Mutating a minibinder against a bacterial Knr4/Smi1-like domain-containing protein

The target is a bacterial Knr4/Smi1-like domain-containing protein.

Target sequence: MFADTLKTISDLIVKSNGTLIPYGKEKYGFKRRYSVSEQEIYTFENTYNIKVPKAYKEFLLTVGSCSLFIMEKTGNGYDFLAPNEVHDWSNTVFTGTDCDLFPEILLTVSIPALGHQAGFLTTKDSENFGEFYPDIPPEYWIEDTDFYNFEEWLENLLQERLSF

Starting binder sequence: SEQRELLREIYELVREAAEVIRSGEGDLEPFYRRARDELRELIERLEELGVEDEPKAEYAQYKLRAGRNMLILIEEKLQ

In silico complex, binder last:
């Protein structure tokens, strides 16, 4: 199930290594930026006094920091961020807004082609801990809470790209 | 500010275009022609005003790049 999804992604990364390969009706790049260790995750959790959701931890340990579905014409795809990248990205997104949600919301996906981000709720003791926020602008996240399961969202991303 | 409003308009148009591309429903060519023209105008105006010196320049550039990327995708659809 989720392990199969992660294996599919890992195989795409190995096959592509940043070069364009066929996927569905299009060609895309898939590239790992770097591998993530248990130590990096533990350090992040301690630094910000949070618990990384299980699905995000499994993604990091299996795939790491990566870019998926890199388009030839734009050079952009879906950037899946490691913990230190999440911190930097959160600063970029939340600076100057009415609402700085880091670290209670982790912006773990940057989608430059759409100007969107996605991520996880990490508020301690929340009934929705570990739920995934799709591509809704940060200023609406608390008020518009159509939560997703990250594992299902990721599988749907792979399947939808087969029909492009 | 005018820059902030232009960035909001770009964001909303990119979201609308992404949804149209994903759904594939309707008479798409009139939409793509309108979106192309509007994105070009918004991007040109924003580039005239500049975003590099904004306090949130990195996120502003991220959104401007999203507008440019969507313009590329729309122009591809019009081929």
């Amino acid at each position: 199930m989720f392990a199969d999804t992660l294996k599919t992604i890992s195989d795409l990364i190995v096959k592509s290594n940043g070069t364009l390969i066929p996927y569905g009706k299009e060609k895309y790049g898939f590239k790992r930026r770097y591998s993530v260790s248990e130590q990096e995750i533990y350090t992040f959790e301690n630094t910000y006094n949070i618990k990384v959701p299980k699905a995000y931890k499994e993604f990091l340990l299996t795939v790491g920091s990566c870019s998926l579905f890199i388009m030839e014409k734009t050079g952009n795809g879906y950037d899946f961020l490691a913990p230190n990248e999440v911190h930097d990205w959160s600063n970029t997104v939340f600076t100057g807004t009415d609402c700085d949600l880091f670290p209670e919301i982790l912006l773990t996906v940057s989608i430059p082609a759409l100007g969107h981000q996605a991520g996880f709720l990490t508020t301690k003791d929340s009934e929705n801990f570990g739920e995934f926020y799709p591509d809704i602008p940060p200023e609406y996240w608390i008020e518009d809470t159509d939560f997703y399961n990250f594992e299902e969202w990721l599988e749907n991303l792979l399947q939808e790209r087969l029909s492009f | 500010s005018e820059q902030r409003e232009l960035l909001r308009e770009i964001y909303e148009l990119v979201r609308e275009a992404a949804e149209v591309i994903r759904s594939g429903e309707g008479d798409l060519e009139p939409f793509y022609r309108r979106a192309r023209d509007e994105l070009r105008e918004l991007i040109e105006r924003l580039e005239e005003l500049g975003v590099e010196d904004e306090p949130k320049a990195e996120y502003a550039q991220y959104k401007l790049r999203a507008g440019r990327n969507m313009l590329i995708l729309i122009e591809e659809k019009l081929q």

All structures and mutation effects here come from computational prediction, and none has been measured.

The first design changes binder Lys63 to Leu, and its predicted affinity for the target decreases. Lys63, in helix 3, has no stable target contact, and the variant cannot be placed reliably, so contacts do not explain the loss. The starting binder remains the template, meaning the best design so far, on which the next is built.

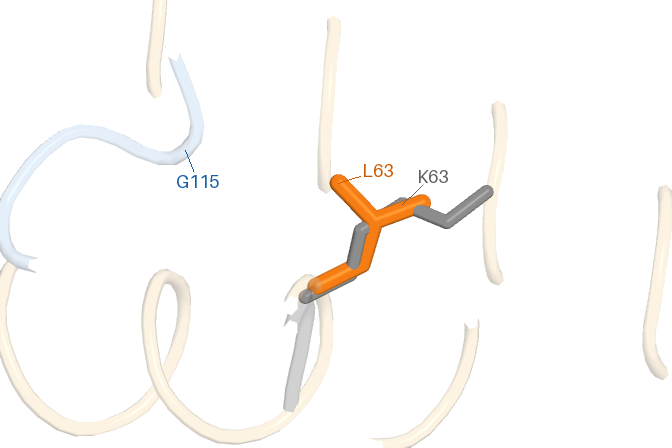
Lys63 to Leu near target Gly115, with the old side chain gray, the new one orange and the target blue. Dashes in these pictures mark polar contacts in a single prediction; the text counts only contacts that most of the models share.

Here is the takeaway for Tyr59 to Lys with Tyr62 to Leu, both in helix 3: predicted binding deteriorates. In the template, Tyr59 lies against target Thr92 and Val93 and hydrogen bonds to Gln117. Binder Tyr62 nestles among target Trp89, Pro112 and Gly115, hydrogen bonding to Ser110 and the backbone of Ile111 and His116. The variant's position is uncertain. Losing the broad aromatic surfaces is a plausible cause, though neither mutation is isolated.

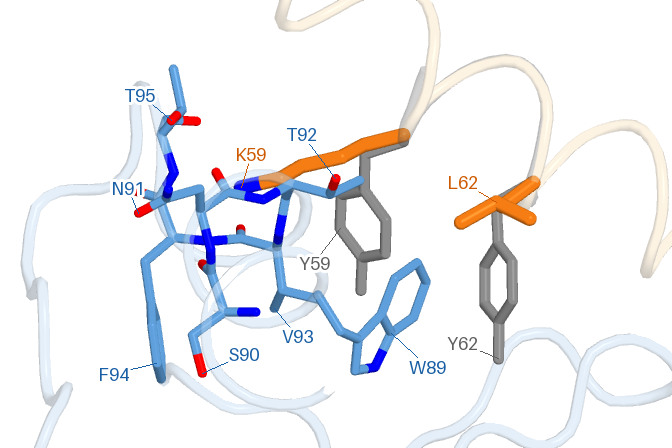
Tyr62 to Leu and Tyr59 to Lys, overlaid on the template's pose near target Trp89, Thr92 and Val93.

The next design combines Tyr11 to Phe, Arg15 to Gly, Glu58 to Asp and Tyr62 to Arg; the computed verdict is detrimental. In the template's helix 1, Tyr11 meets target His116 and Pro137, and Arg15 also meets His116. Glu58, in helix 3, hydrogen bonds to target Thr92. No dependable complex emerges for the variant. Glycine may loosen helix 1, and a charged arginine may suit the Tyr62 site poorly.

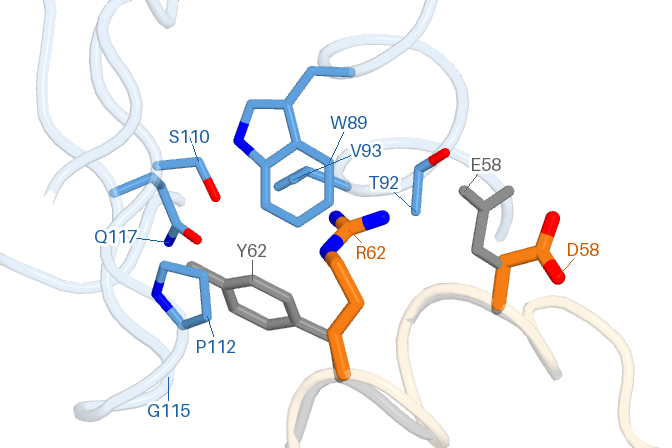
Tyr62 to Arg and Glu58 to Asp, overlaid on the template's pose near target Trp89, Thr92 and Pro112.

Status of Glu58 to Asn with Glu76 to Thr: predicted affinity diminishes versus the template. These helix 3 glutamates supply the hydrogen bond to target Thr92 and a salt bridge to target Lys73, respectively. Both replacements are shorter and neutral, and threonine cannot form a salt bridge. That may account for the loss, although the variant's binding mode is unresolved.

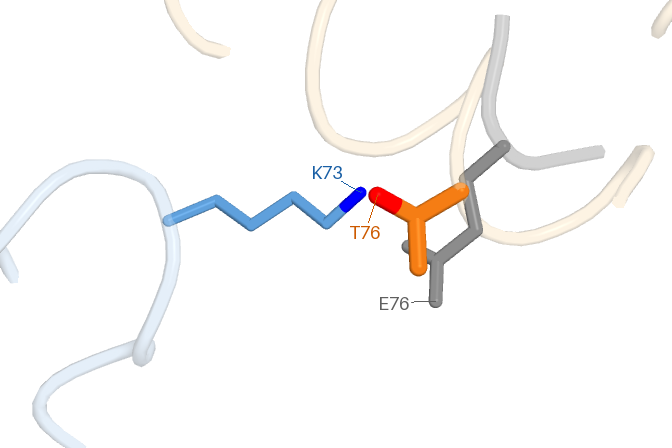
Glu76 to Thr beside target Lys73.

The mutant carrying Tyr11 to Leu, Tyr59 to Thr, Tyr62 to Leu and Ala66 to Glu is expected to bind less avidly than the template. It strips aromatic rings from helices 1 and 3 and puts a charge where Ala66 meets the nonpolar target Leu114. Either could hurt, and without a trustworthy placement the cause stays open.

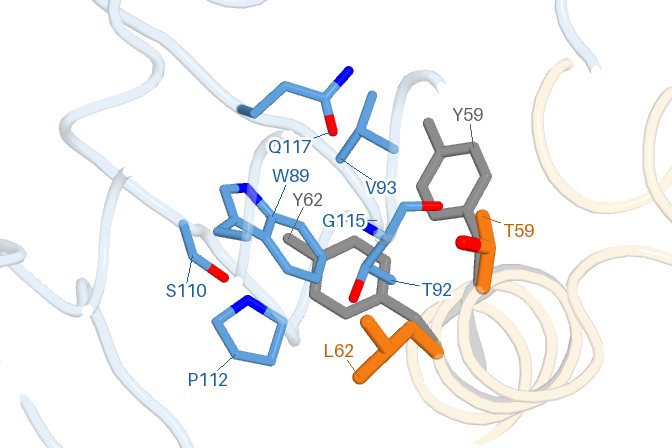
Tyr62 to Leu and Tyr59 to Thr, overlaid on the template's pose near target Trp89, Val93 and Pro112.

With Leu7 to Thr and Pro55 to Asp, the binder's predicted affinity rises. Position 7, in helix 1, has no lasting target contact before or after, while Asp55 in helix 3 now grazes target Thr95. Binder Lys63 gains a hydrogen bond to the target Gly115 backbone, and Tyr59 loses its bond to target Gln117. Replacing proline may let helix 3 settle differently. Both mutations enter the template.

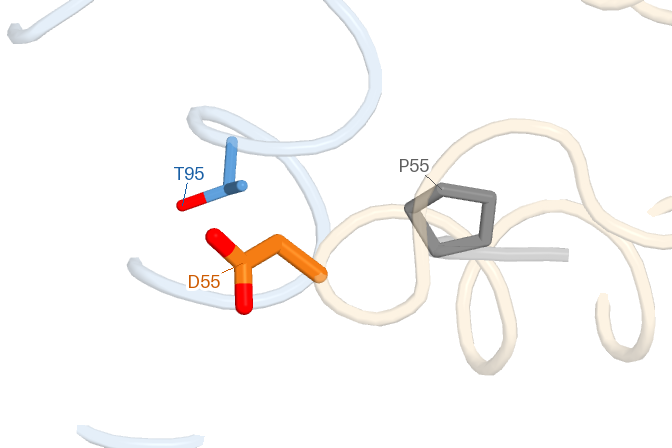
Pro55 to Asp beside target Thr95.

For the Leu13 to Val and Gly50 to Asn variant, modelled affinity increases. Neither position, in helix 1 and a loop respectively, holds a target contact before or after, so the effect looks indirect. Elsewhere, binder Gln3 gains a hydrogen bond to the target Gly96 backbone, Arg4 reaches target Asp98, and Asp55 settles against target Thr95. This design becomes the template.

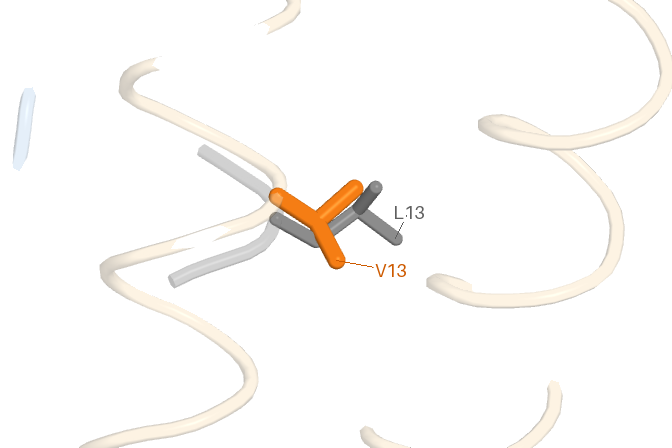
Leu13 to Val, with no target residue near enough to draw.

The takeaway for Arg22 to Glu, Glu58 to Lys, Lys63 to Leu and Asn69 to Asp is that predicted binding improves. In helix 3, Asp69 keeps the contact with target Thr74 and adds a hydrogen bond to target Asn76, while binder Arg65 gains one to the Thr74 backbone. Positions 58 and 63 give up their hydrogen bonds and only brush target Thr92 and Gly115. Position 22, in helix 1, loses a faint contact with target Glu160, and binder Tyr11 and Ala66 ease away from target Ile136 and Leu114.

Aspartate is a good hydrogen bond acceptor and may outweigh these losses, but its effect is not isolated. All four mutations are carried forward, including Lys63 to Leu, which was unfavorable alone in the starting binder.

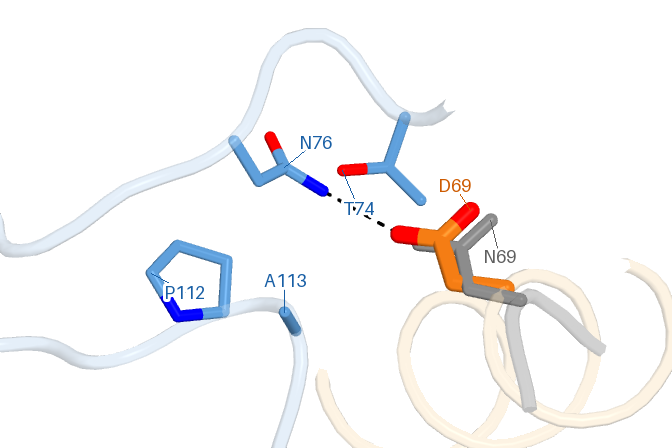
Asn69 to Asp among target Thr74, Asn76, Pro112 and Ala113.

For Asp53 to Leu with Lys56 to His, the computed verdict is strongly detrimental. Lys56, in helix 3, rests on target Thr95 and forms a salt bridge with Asp98. Histidine stays on Thr95 and bonds to its backbone but loses the bridge, while loop position 53 loses its light touch on Thr95. The hydrogen bonds from binder Gln3 and Arg65 also go, as does Asp55's contact with target Thr92. A mostly neutral histidine probably substitutes poorly beside an acidic partner.

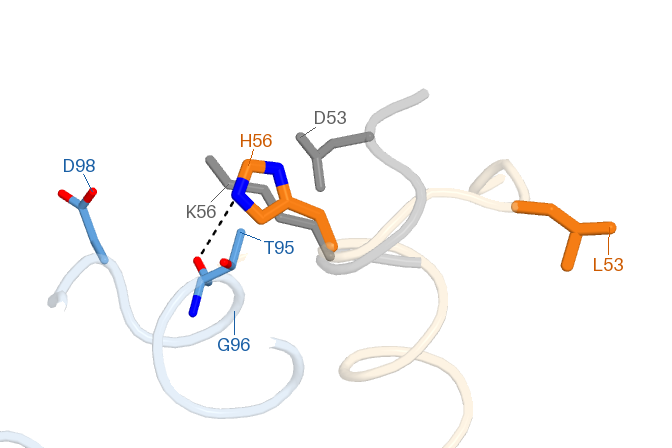
Lys56 to His and Asp53 to Leu near target Thr95, Gly96 and Asp98.

Status of Tyr11 to Arg, Glu12 to Leu, Asp55 to Gln and Ala66 to Phe: predicted affinity drops far below the template's. Beforehand, Tyr11 lies on target His116 and Pro137, Glu12 skims target Tyr140, and Asp55 meets target Thr92 and Thr95. Binder Ala66 sits just off the target stretch from Pro112 to Gly115, where phenylalanine may not fit. The variant has no reliable bound arrangement in which to check this.

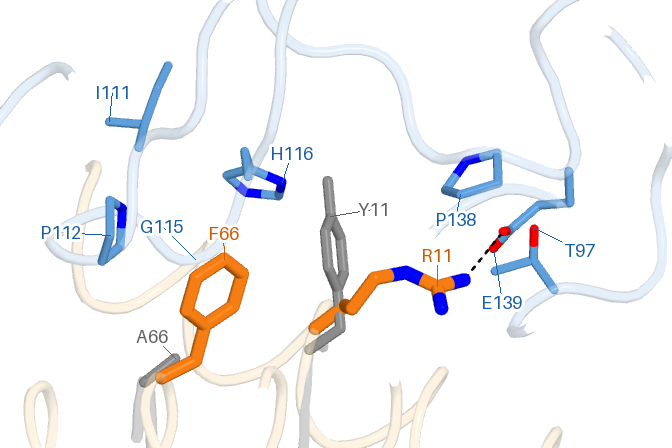
Tyr11 to Arg and Ala66 to Phe near target Pro112, Gly115 and His116.

The Arg4 to Glu and Glu76 to Asp mutant is predicted to bind less tightly than the template. Arg4, in helix 1, lies against target Asp98, so glutamate brings like charges together. Asp76 keeps the salt bridge to target Lys73, and binder Leu73 gains contact with target Thr74. However, binder Lys56 loses its bridge to Asp98, and Gln3 and Arg65 lose their hydrogen bonds. Repulsion at position 4 seems the likelier cause.

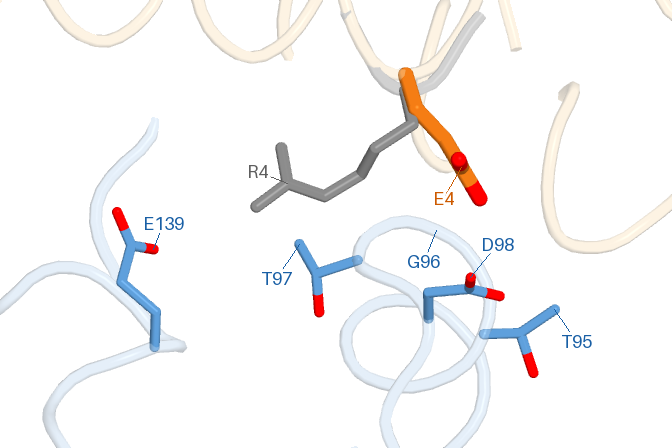
Arg4 to Glu near target Thr97, Asp98 and Glu139.

With Tyr11 to Leu and Lys58 to Ser, computed affinity falls. Leu11 contacts target Gly115 instead of His116 and Pro137, while position 58 stays marginal to target Thr92. Binder Gln3 and Arg4 also lose their hold on target Gly96 and Asp98. This suggests that a flat ring at position 11, lying against the target's histidine and proline rings, helps seat helix 1.

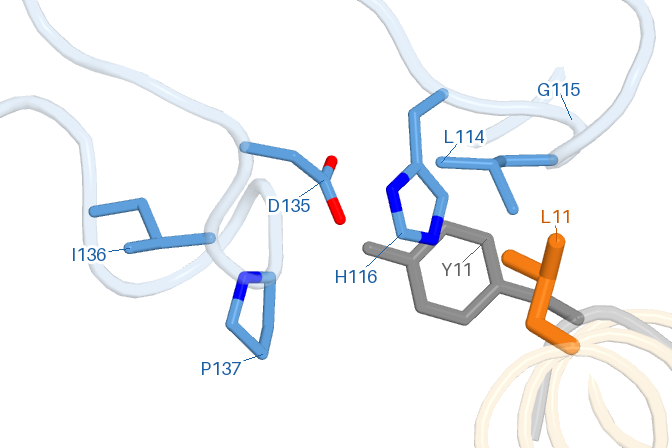
Tyr11 to Leu near target Gly115, His116 and Pro137.

The Arg65 to Gly variant's predicted affinity increases. This helix 3 position gives up its hydrogen bond to the target Thr74 backbone and now only grazes Pro112. Binder Ala66 and Asp69 close onto target Leu114 and Ala113, while Arg15 leaves target His116. Glycine usually destabilizes a helix, but removing the long side chain may allow a closer fit here. Gly65 joins the template.

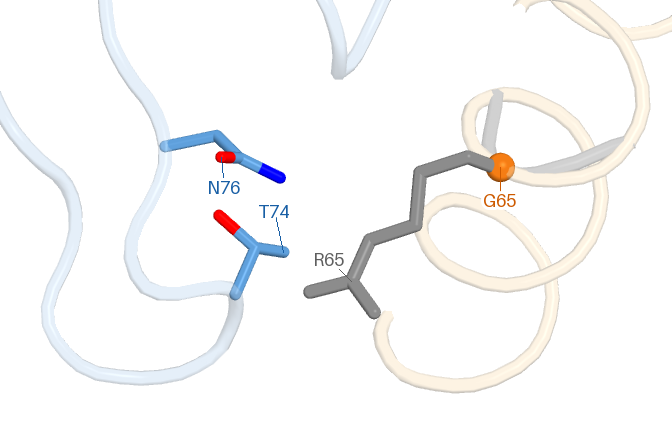
Arg65 to Gly near target Thr74 and Asn76.

Here is the takeaway for Arg15 to Gln: modelled binding holds steady. This helix 1 position trades a glancing contact with target Tyr140 for a hydrogen bond to target His116. The new bond may only repay the cost of displacing water. The template keeps Arg15.

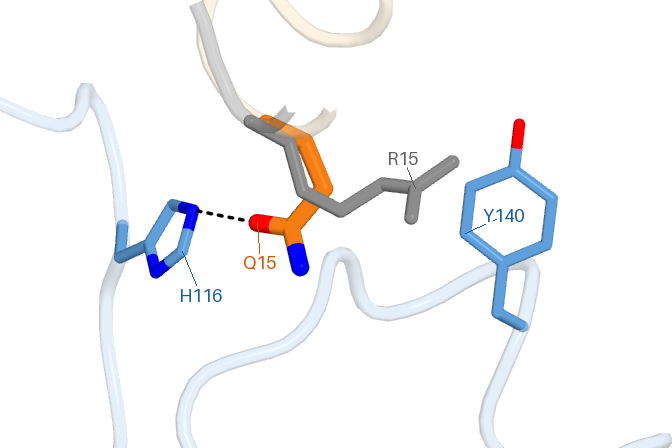
Arg15 to Gln near target His116 and Tyr140.

On Arg4 to Phe with Tyr11 to Pro, the predicted verdict is severely detrimental. In the current template, Arg4 lies on target Thr97 and forms a salt bridge with Glu139; phenylalanine contacts Thr97 and Asp98 without that bridge. Pro11 still meets target His116, adding a backbone hydrogen bond, but loses Pro137. Binder Arg15 and Tyr59 regain links to target His116 and Gln117, while Tyr62 and Asp69 lose packing against target His116 and Ala113. Proline probably distorts helix 1, besides removing the aromatic ring.

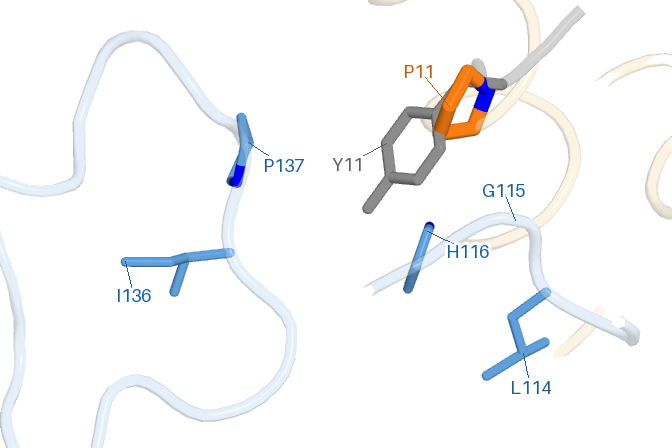
Tyr11 to Pro near target Leu114, His116 and Pro137.

Status of Arg15 to Gln with Glu76 to Asp: predicted affinity is retained, and the template is unchanged. Gln15 again hydrogen bonds to target His116, and the shorter Asp76 still pairs with target Lys73. Either acid seems to serve, which supports attributing the earlier loss with Asp76 to its companion, Arg4 to Glu.

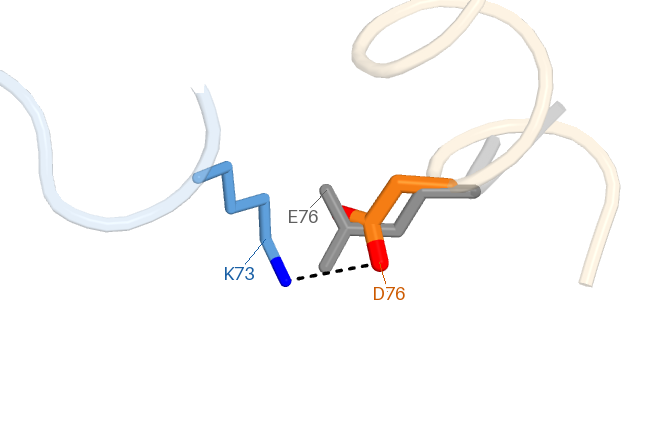
Glu76 to Asp beside target Lys73.

The mutant with Glu12 to Pro, Asp53 to Asn, Asp55 to Ala and Tyr62 to Glu is expected to bind far less avidly than the template. It cannot be positioned with any certainty. Glu12 and Asp53 make only slight target contacts, but proline may disrupt helix 1, and Ala55 offers less surface to target Thr92 and Thr95. Glu62 puts a charge where a ring sat against target Trp89 and Pro112, probably a costly exchange.

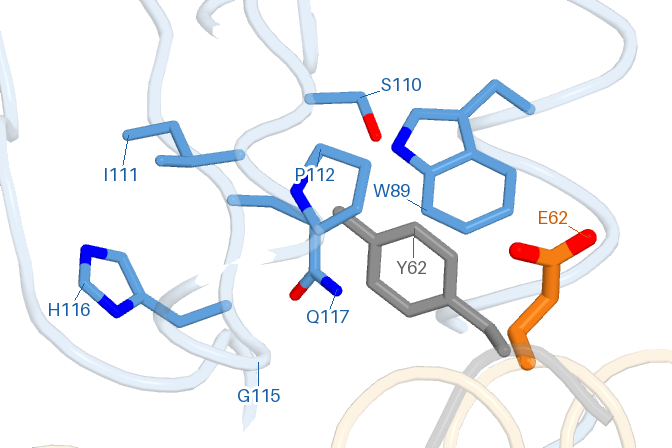
Tyr62 to Glu among target Trp89, Ser110, Pro112 and His116.

With Arg4 to Leu, Leu28 to Asn, Tyr62 to Phe and Leu63 to Met, predicted affinity stays about where it was. Phe62 loses tyrosine's hydrogen bonds but remains against target Trp89, Pro112 and Gly115, suggesting that the ring matters more than the hydroxyl. Leu4 meets target Thr97 and Asp98 without the Glu139 bridge, position 28 in helix 2 stays off the interface, and Ala66 loses target Leu114. Compensation is possible, since Met63 sits closer to target Gly115 and Asp55 gains a hydrogen bond to target Thr92. These mutations are not kept.

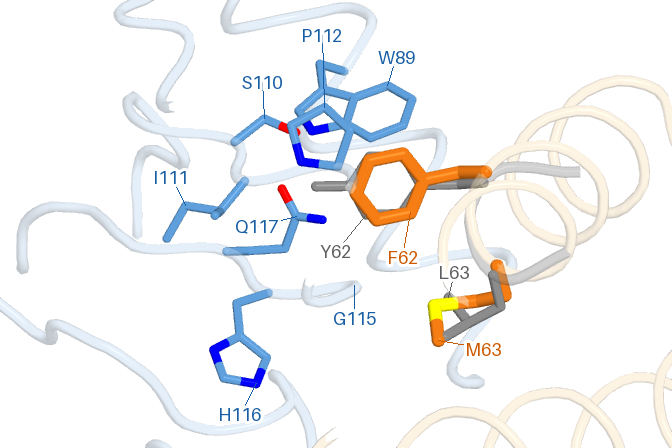
Tyr62 to Phe and Leu63 to Met near target Trp89, Pro112, Gly115 and Gln117.

The best design overall is the template that acquired Arg65 to Gly. It also carries Leu7 to Thr, Leu13 to Val, Arg22 to Glu, Gly50 to Asn, Pro55 to Asp, Glu58 to Lys, Lys63 to Leu and Asn69 to Asp. Its predicted binding is far better than the starting binder's, and its interface is modelled with confidence.

Final binder sequence: SEQRELTREIYEVVREAAEVIESGEGDLEPFYRRARDELRELIERLEELNVEDEDKAKYAQYLLGAGRDMLILIEEKLQ

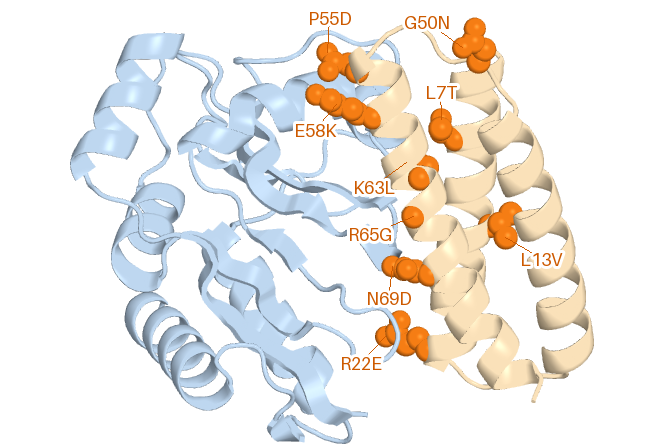
The final complex, with the target pale blue, the binder pale orange and side chains that differ from the start as orange spheres.

The predictions favor a binder that presents aromatic rings from helices 1 and 3: Tyr11 against target His116 and Pro137, Tyr59 against target Thr92 and Val93, and Tyr62, or possibly Phe, against target Trp89 and Pro112. The support comes from contacts and combined mutations, since none of these was changed alone. Near target Pro112 to Leu114, they favor small residues at binder positions 65 and 66, with nonpolar Val14 also meeting Leu114.

Around this core, the favored pairings are polar: binder Gln3 with the target Gly96 backbone, Asp55 with target Thr92 and Thr95, Lys56 with target Asp98, Asp69 with target Asn76, and either acid at position 76 with target Lys73. Binder Arg4 pairs with target Glu139, though leucine appears tolerated there, as does glutamine at position 15. The predictions argue against an acid at binder position 4, nonaromatic residues at 11 and 62, losing the positive charge at 56, bulk or charge at 66, and proline within helix 1.